The target is an N-acetyltransferase from Actinomycetes.

Target sequence: MTSQGTEESGTSDVSVTNDEAGQQYTASLDGESVGTAAYERSGDSIVFTHTVVEPAAEGRGVGSALVRHALDEAREQQLTVVPKCQFVAAYIERHPEYQDLTN

Starting nanobody, numbered sequentially along the chain: EVQLQASGGGLVQAGGSLRLSCAASRSLLGVFFLGWYRQAPGKQRELVASIFDDGETYYPDSVKGRFAISRDNAENTVYLQMNSLKPEDTAVYYCNTMLFRSRDFWGQGTQVTVSS

Everything below, structures and outcomes alike, was computed by models; no experiment has tested any of these effects.

## Trial 1: D53H/D104T

With D53H/D104T, the predicted hold of the nanobody on the target loosened considerably, so the starting design remained the template, the best design so far. D53, in CDR2, had paired backbone to backbone with the target's G61 and packed against it, while its side chain hydrogen-bonded to S64 and to the backbone of G63 and S64. D104, in CDR3, only grazed Q86. The model could not place the variant confidently, so its new contacts are unknown. Losing the small, acidic side chain at 53 is a likely contributor, though the two mutations were not separated.

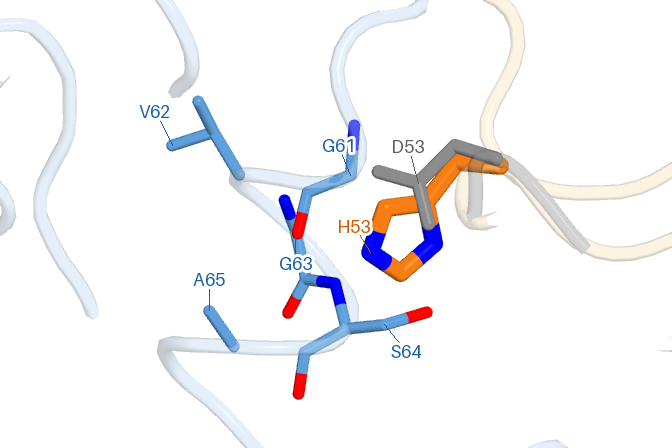
Close-up of D53H laid onto the earlier design's pose, with the old side chain in gray, the new one in orange and the target's G61, V62, G63, S64 and A65 in blue. Throughout, dashed lines are the polar contacts of just the one model drawn; only those that persist from model to model count as bonds in the text.

## Trial 2: F52Y

It seems that F52Y, when placed in the template, was unfavorable to predicted binding, and the mutation was dropped. F52 sits in CDR2, where it packed on the target's A90, Y91 and R94. Tyrosine keeps the aromatic ring and adds a hydroxyl, a small change on paper. Even so, the variant had no reliable modelled position on the target, so its contacts cannot be compared with the old ones. One possible reason is that the added polar group was poorly accommodated at a site that had held a purely nonpolar ring.

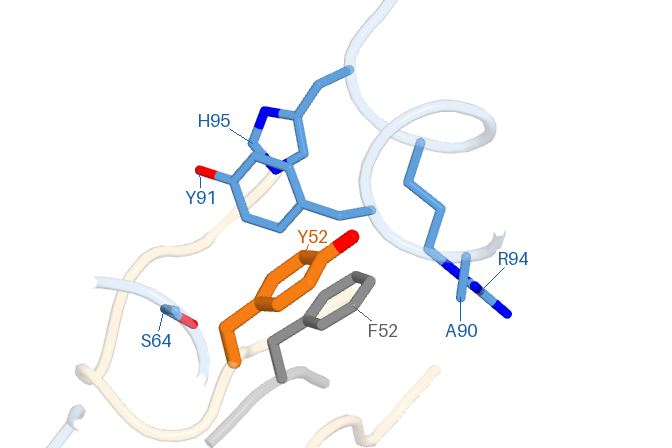
Close-up of F52Y with the target's S64, A90, Y91, R94 and H95.

## Trial 3: Y58V

The Y58V variant was scored against the template, and its predicted binding was judged far better. It became the new template. Y58, in CDR2, had packed on the target's R94, and V58 still did. The gains appeared at neighboring nanobody positions: F33 now also packed on A90, and S50 formed a hydrogen bond to R94. Valine is much smaller than tyrosine, so it may have left more room around R94 for these other residues. As the only mutation here, Y58V can take the credit for the predicted improvement.

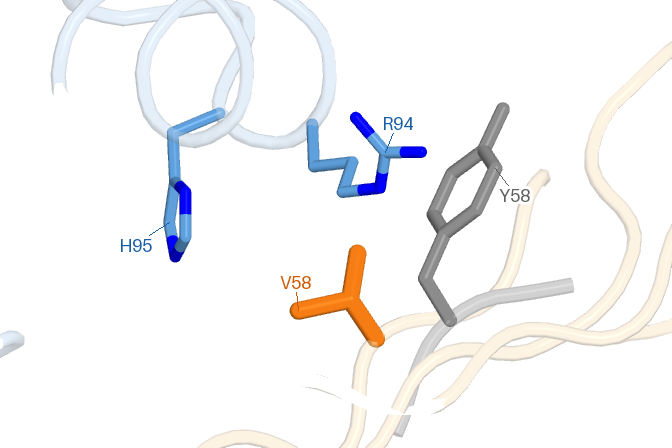
Close-up of Y58V with the target's R94 and H95.

## Trial 4: R101Y

With R101Y, the predicted hold of the nanobody on the target loosened markedly, and the template stayed as it was. R101, in CDR3, had packed on the target's P55 and formed a salt bridge with E58. Y101 kept the packing on P55 and added V52, but the salt bridge was gone, as was the hydrogen bond from S50 to R94. Tyrosine carries no positive charge to pair with E58, which probably mattered more than the extra packing. This was a single mutation, so the large loss traces to position 101.

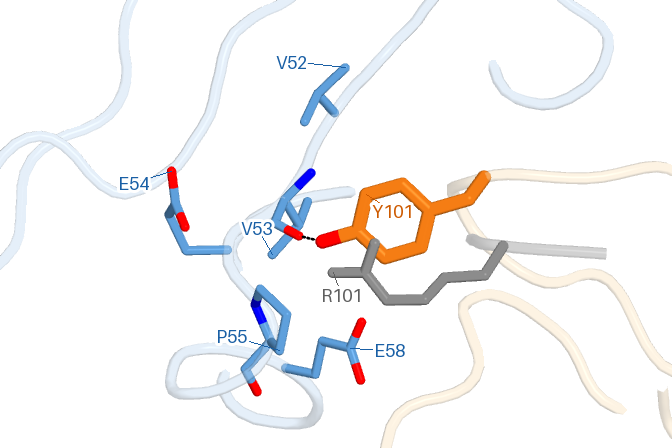
Close-up of R101Y with the target's V52, V53, E54, P55 and E58.

## Trial 5: L29K/L99W/F100K/R101F

It seems that L29K/L99W/F100K/R101F, when placed in the template, was strongly unfavorable to predicted binding. The template was kept. L29, in CDR1, had made only slight contact with the target's E58 and G59, and L99, in CDR3, was similarly peripheral to Q86 and F87. The other two CDR3 residues did more: F100 packed on V53, E58, G63 and F87, and R101 packed on P55 and paired with E58. No trustworthy pose emerged for the variant. F100K would put a charge where an aromatic ring had packed largely on nonpolar residues, a plausible problem, but four mutations changed together.

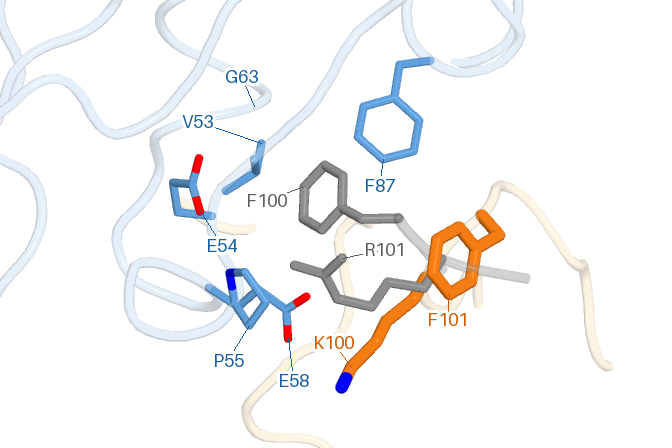
Close-up of F100K and R101F with the target's V53, E54, P55, E58, G63 and F87.

## Trial 6: G30S/F33V

The G30S/F33V variant was scored against the template, and its predicted binding was judged far better. Both CDR1 mutations were carried forward. G30 had skimmed the target's E58, and S30 did the same. F33 had packed on A90 and R94; V33 kept R94 but gave up A90. The improvement therefore came without any listed gain in contact. A smaller nonpolar side chain may simply suit the space beside R94 better, but the trial does not show how much each mutation contributed.

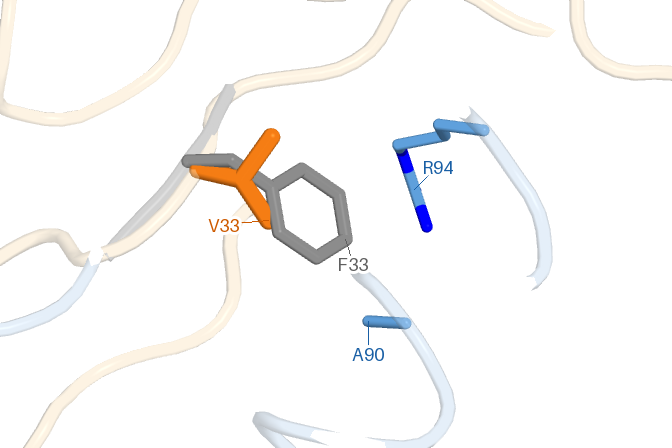
Close-up of F33V with the target's A90 and R94.

## Trial 7: L29N/D54L/M98I/L99V

With L29N/D54L/M98I/L99V, the predicted hold of the nanobody on the target loosened greatly, and the template was unchanged. In CDR1, N29 preserved the backbone-to-backbone hydrogen bond with the target's G59. In CDR3, I98 still packed on Q86 and F87 but lost A90, while V99 touched Q86 and F87 as lightly as L99 had. The clearest change was in CDR2. D54 had packed on S64 and formed a salt bridge with R68, whereas L54 packed on G61 instead. Neighboring D53 also lost its backbone pairing with G61. Leucine cannot pair with R68, a likely part of the loss, though not one this trial isolates.

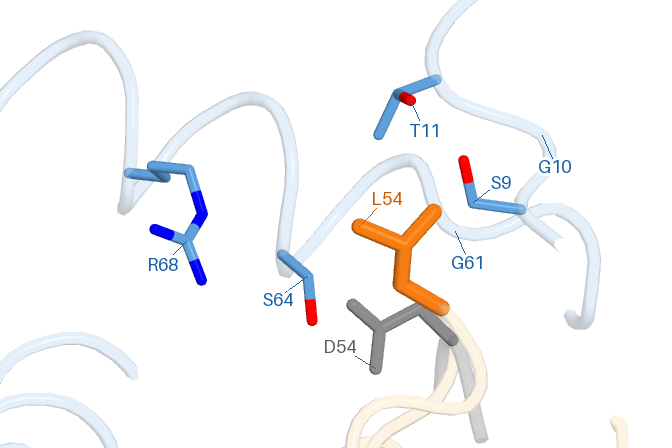
Close-up of D54L with the target's S9, G10, T11, G61, S64 and R68.

## Trial 8: F32W/V58Q/F100K/R101I

It seems that F32W/V58Q/F100K/R101I, when placed in the template, was highly unfavorable to predicted binding, so none of it was kept. F32, in CDR1, had packed on the target's G63 and F87, and V58, in CDR2, on R94 and H95. In CDR3, F100 had covered V53, E58, G63 and F87, while R101 held P55 and E58. The variant's placement was too uncertain to show what replaced these contacts. Isoleucine at 101 has no charge to offer E58, which may have contributed, but the four effects cannot be untangled.

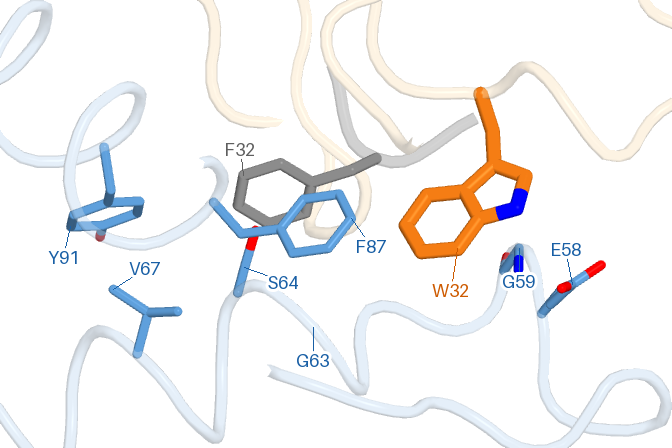
Close-up of F32W laid onto the earlier design's pose, with the target's E58, G59, G63, S64, V67, F87 and Y91.

## Trial 9: S30E/F52Y/D53Y/F100K

The S30E/F52Y/D53Y/F100K variant was scored against the template, and its predicted binding was judged far worse. The template stood. S30, in CDR1, had only brushed the target's E58. The CDR2 pair was busier: F52 packed on Y91, R94 and H95, and D53 bonded with G61 and S64 and with the backbone of V62, G63 and S64. F100, in CDR3, packed on V53, E58, G63 and F87. The modelled complex was again unreliable. Tyrosine at 53 lacks the compact acidic group that made those hydrogen bonds, one plausible cause among several.

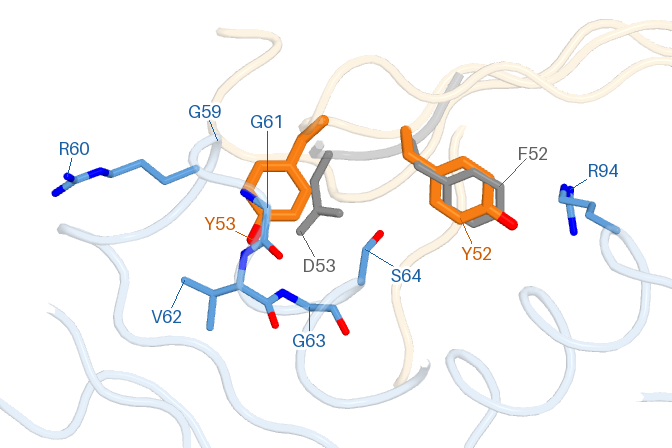
Close-up of D53Y and F52Y laid onto the earlier design's pose, with the target's G59, R60, G61, V62, G63, S64 and R94.

## Trial 10: F52I/R101K

With F52I/R101K, the predicted hold of the nanobody on the target loosened substantially, and the template was retained. In CDR2, I52 still packed on the target's Y91 and R94 but no longer on H95. In CDR3, K101 kept a positive charge yet lost both P55 and the salt bridge with E58, making only a glancing contact with Q86. The whole pose shifted. Y37 and L47, both framework residues, lost R94, and M98 exchanged Q86 for R94. New contacts, a hydrogen bond from the backbone of E56 to R94 and packing of L99 on Q86, did not compensate. Lysine's charge alone apparently could not stand in for arginine here, although F52I may share the blame.

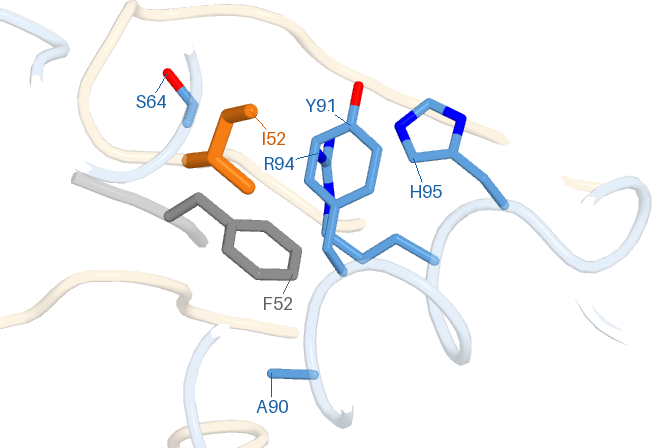
Close-up of F52I with the target's S64, A90, Y91, R94 and H95.

## Trial 11: M98I/F100M

It seems that M98I/F100M, when placed in the template, was very unfavorable to predicted binding; the template was not altered. Both positions are in CDR3. I98 held on to the target's Q86 and A90 but lost F87. M100 packed on T51 and F87, giving up V53, E58 and G63. Unchanged R101 also lost P55 and its salt bridge with E58. Methionine is nonpolar but not aromatic, so it may be a poor substitute for F100; the trial cannot separate that from the effect of M98I.

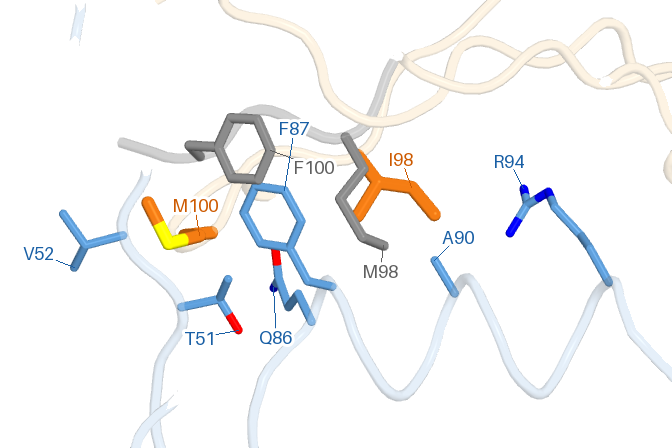
Close-up of F100M and M98I, with the old binder laid onto the new pose and the target's T51, V52, Q86, F87, A90 and R94.

## Trial 12: S30Y

The S30Y variant was scored against the template, and its predicted binding was judged worse. S30 was therefore kept. In CDR1, this serine had made only slight contact with the target's E58, whereas Y30 packed on P55. The new contact looks like a gain, and no loss was recorded elsewhere, so the contacts do not explain the result. A large aromatic side chain was evidently no advantage at this edge of the interface, at least in the model.

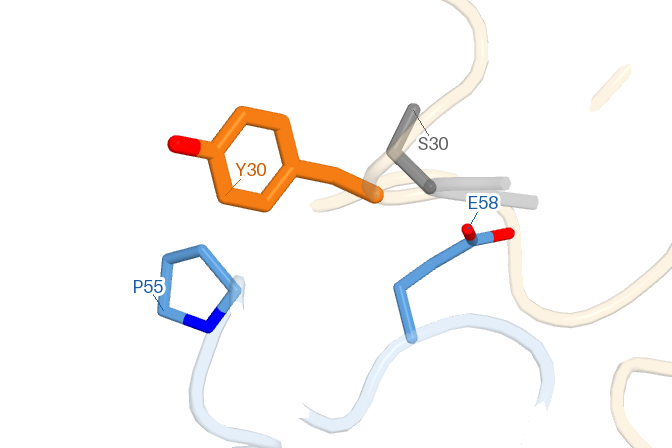
Close-up of S30Y with the target's P55 and E58.

## Trial 13: S30H/D53L

With S30H/D53L, the predicted hold of the nanobody on the target loosened severely, and the template remained in place. S30, in CDR1, had little to lose beyond its light touch on the target's E58. D53, in CDR2, had much more: backbone pairing with G61, and side-chain hydrogen bonds to S64 and to the backbone of V62, G63 and S64. The variant could not be positioned with confidence. Leucine's side chain cannot form hydrogen bonds, which probably hurt, though S30H changed at the same time.

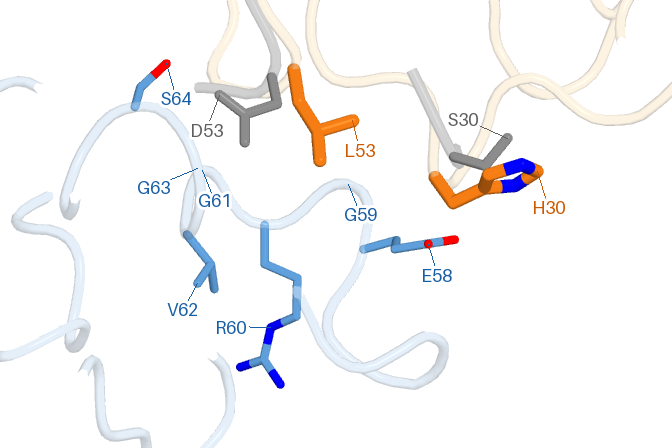
Close-up of D53L and S30H laid onto the earlier design's pose, with the target's E58, G59, R60, G61, V62, G63 and S64.

## Trial 14: F32I/R101K

It seems that F32I/R101K, when placed in the template, was deeply unfavorable to predicted binding, and both mutations were discarded. F32, in CDR1, had packed on the target's G63 and F87; R101, in CDR3, had packed on P55 and paired with E58. No dependable pose was available to show the new contacts. Isoleucine is nonpolar but lacks the aromatic ring that F32 had set against F87, a possible weakness. Which mutation did more harm remains open.

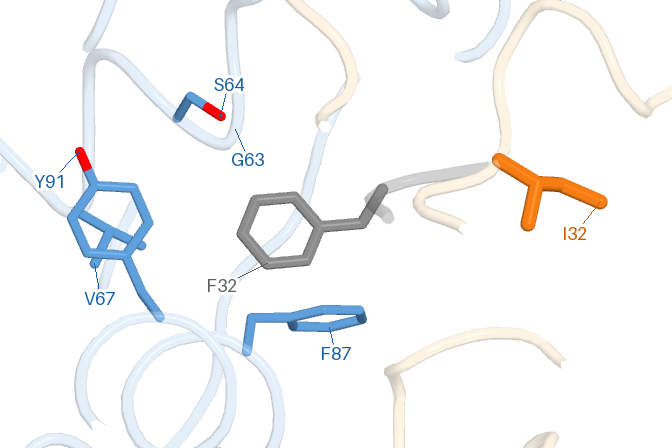
Close-up of F32I laid onto the earlier design's pose, with the target's G63, S64, V67, F87 and Y91.

## Trial 15: F100V/R101F

The F100V/R101F variant was scored against the template, and its predicted binding was judged far worse, leaving the template as it was. These adjacent CDR3 residues had together covered the target's V53, P55, E58, G63 and F87, including the salt bridge from R101 to E58. In the variant, neither V100 nor F101 kept a lasting contact with the target, and M98 lost A90. Valine is much smaller than phenylalanine, and F101 has no charge for E58; either could underlie the loss.

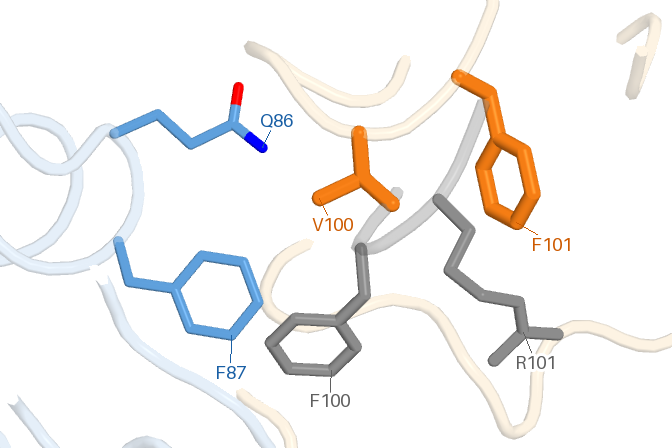
Close-up of F100V and R101F, with the old binder laid onto the new pose and the target's Q86 and F87.

## Trial 16: M98L/L99M

With M98L/L99M, the predicted hold of the nanobody on the target tightened, and the pair entered the template. In CDR3, L98 kept the packing of M98 on the target's Q86 and F87 but lost A90. M99 only grazed F87, where L99 had grazed both Q86 and F87. The contacts thus became slightly fewer and do not account for the improvement. Both positions did stay nonpolar, and the two mutations were not tested apart.

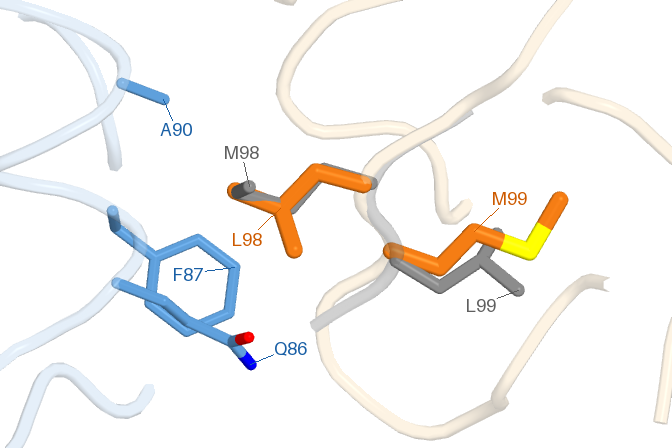
Close-up of M98L and L99M with the target's Q86, F87 and A90.

## Trial 17: V31F/L34V/M99T/S102G

It seems that V31F/L34V/M99T/S102G, when placed in the template, was favorable to predicted binding, and all four mutations were adopted. In CDR1, positions 31 and 34 had no lasting contact with the target before or after. In CDR3, T99 touched F87 as lightly as M99 had, while G102 gained a hydrogen bond from its backbone to Q86. There were costs: F32 lost S64, and F100 lost G63 and F87. Glycine's lack of a side chain may have helped the backbone approach Q86, but the gain belongs to the set of four.

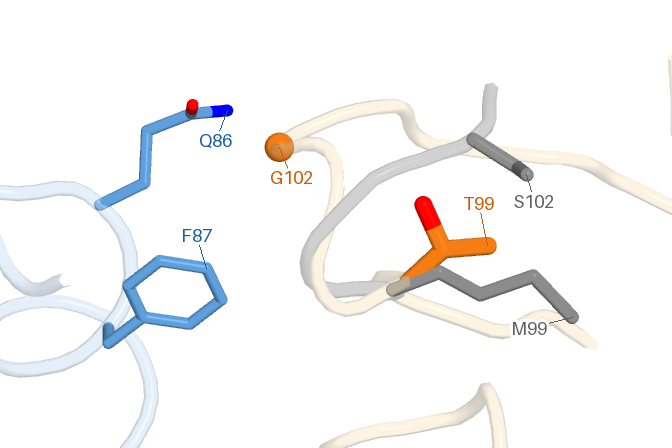
Close-up of S102G and M99T, with the old binder laid onto the new pose and the target's Q86 and F87.

## The resulting design

This last variant was the best of the run, predicted to bind far better than the starting nanobody. It carries G30S, V31F, F33V, L34V, Y58V, M98L, L99T and S102G.

Final design: EVQLQASGGGLVQAGGSLRLSCAASRSLLSFFVVGWYRQAPGKQRELVASIFDDGETVYPDSVKGRFAISRDNAENTVYLQMNSLKPEDTAVYYCNTLTFRGRDFWGQGTQVTVSS

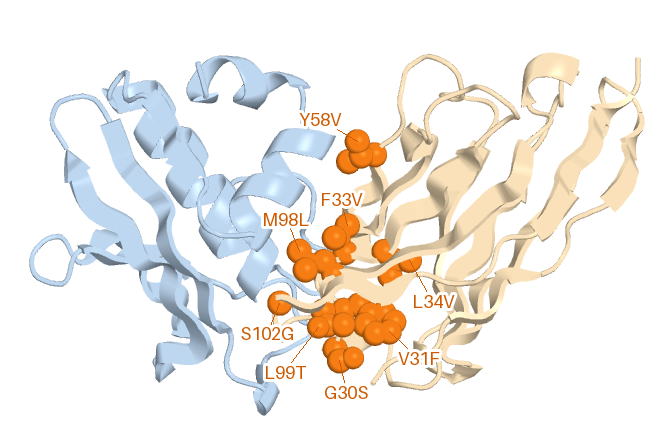
The whole final complex, with the target in pale blue, the binder in pale orange and the side chains that differ from the start shown as orange spheres.

## What this target wants from a binder

The predictions favor an arginine at position 101, facing the target's E58. R101Y alone was far worse, and every combination that replaced R101 also fared badly, including two with lysine.

In CDR2, they favor keeping aspartate at 53, where it bonds with the G61 to S64 stretch; histidine, tyrosine and leucine all appeared in much worse variants, though never alone. D54, which pairs with R68, also looks worth keeping, on the evidence of one mixed variant. Phenylalanine is preferred at 52, beside Y91, R94 and H95, since even F52Y alone was worse.

Around R94, small nonpolar side chains did well: valine at 58 on its own evidence, and valine at 33 alongside G30S. Aromatic F32 and F100 are best left in place, because every variant that changed them was far worse, always with other mutations present. Leucine at 98 and glycine at 102 came with gains, but only in company.

The things to avoid are removing charges that face E58 or R68, placing lysine at 100, and adding bulk at 30, where tyrosine alone was worse. More contact was not a reliable guide: some predicted gains came with fewer contacts, and S30Y added one and still lost ground.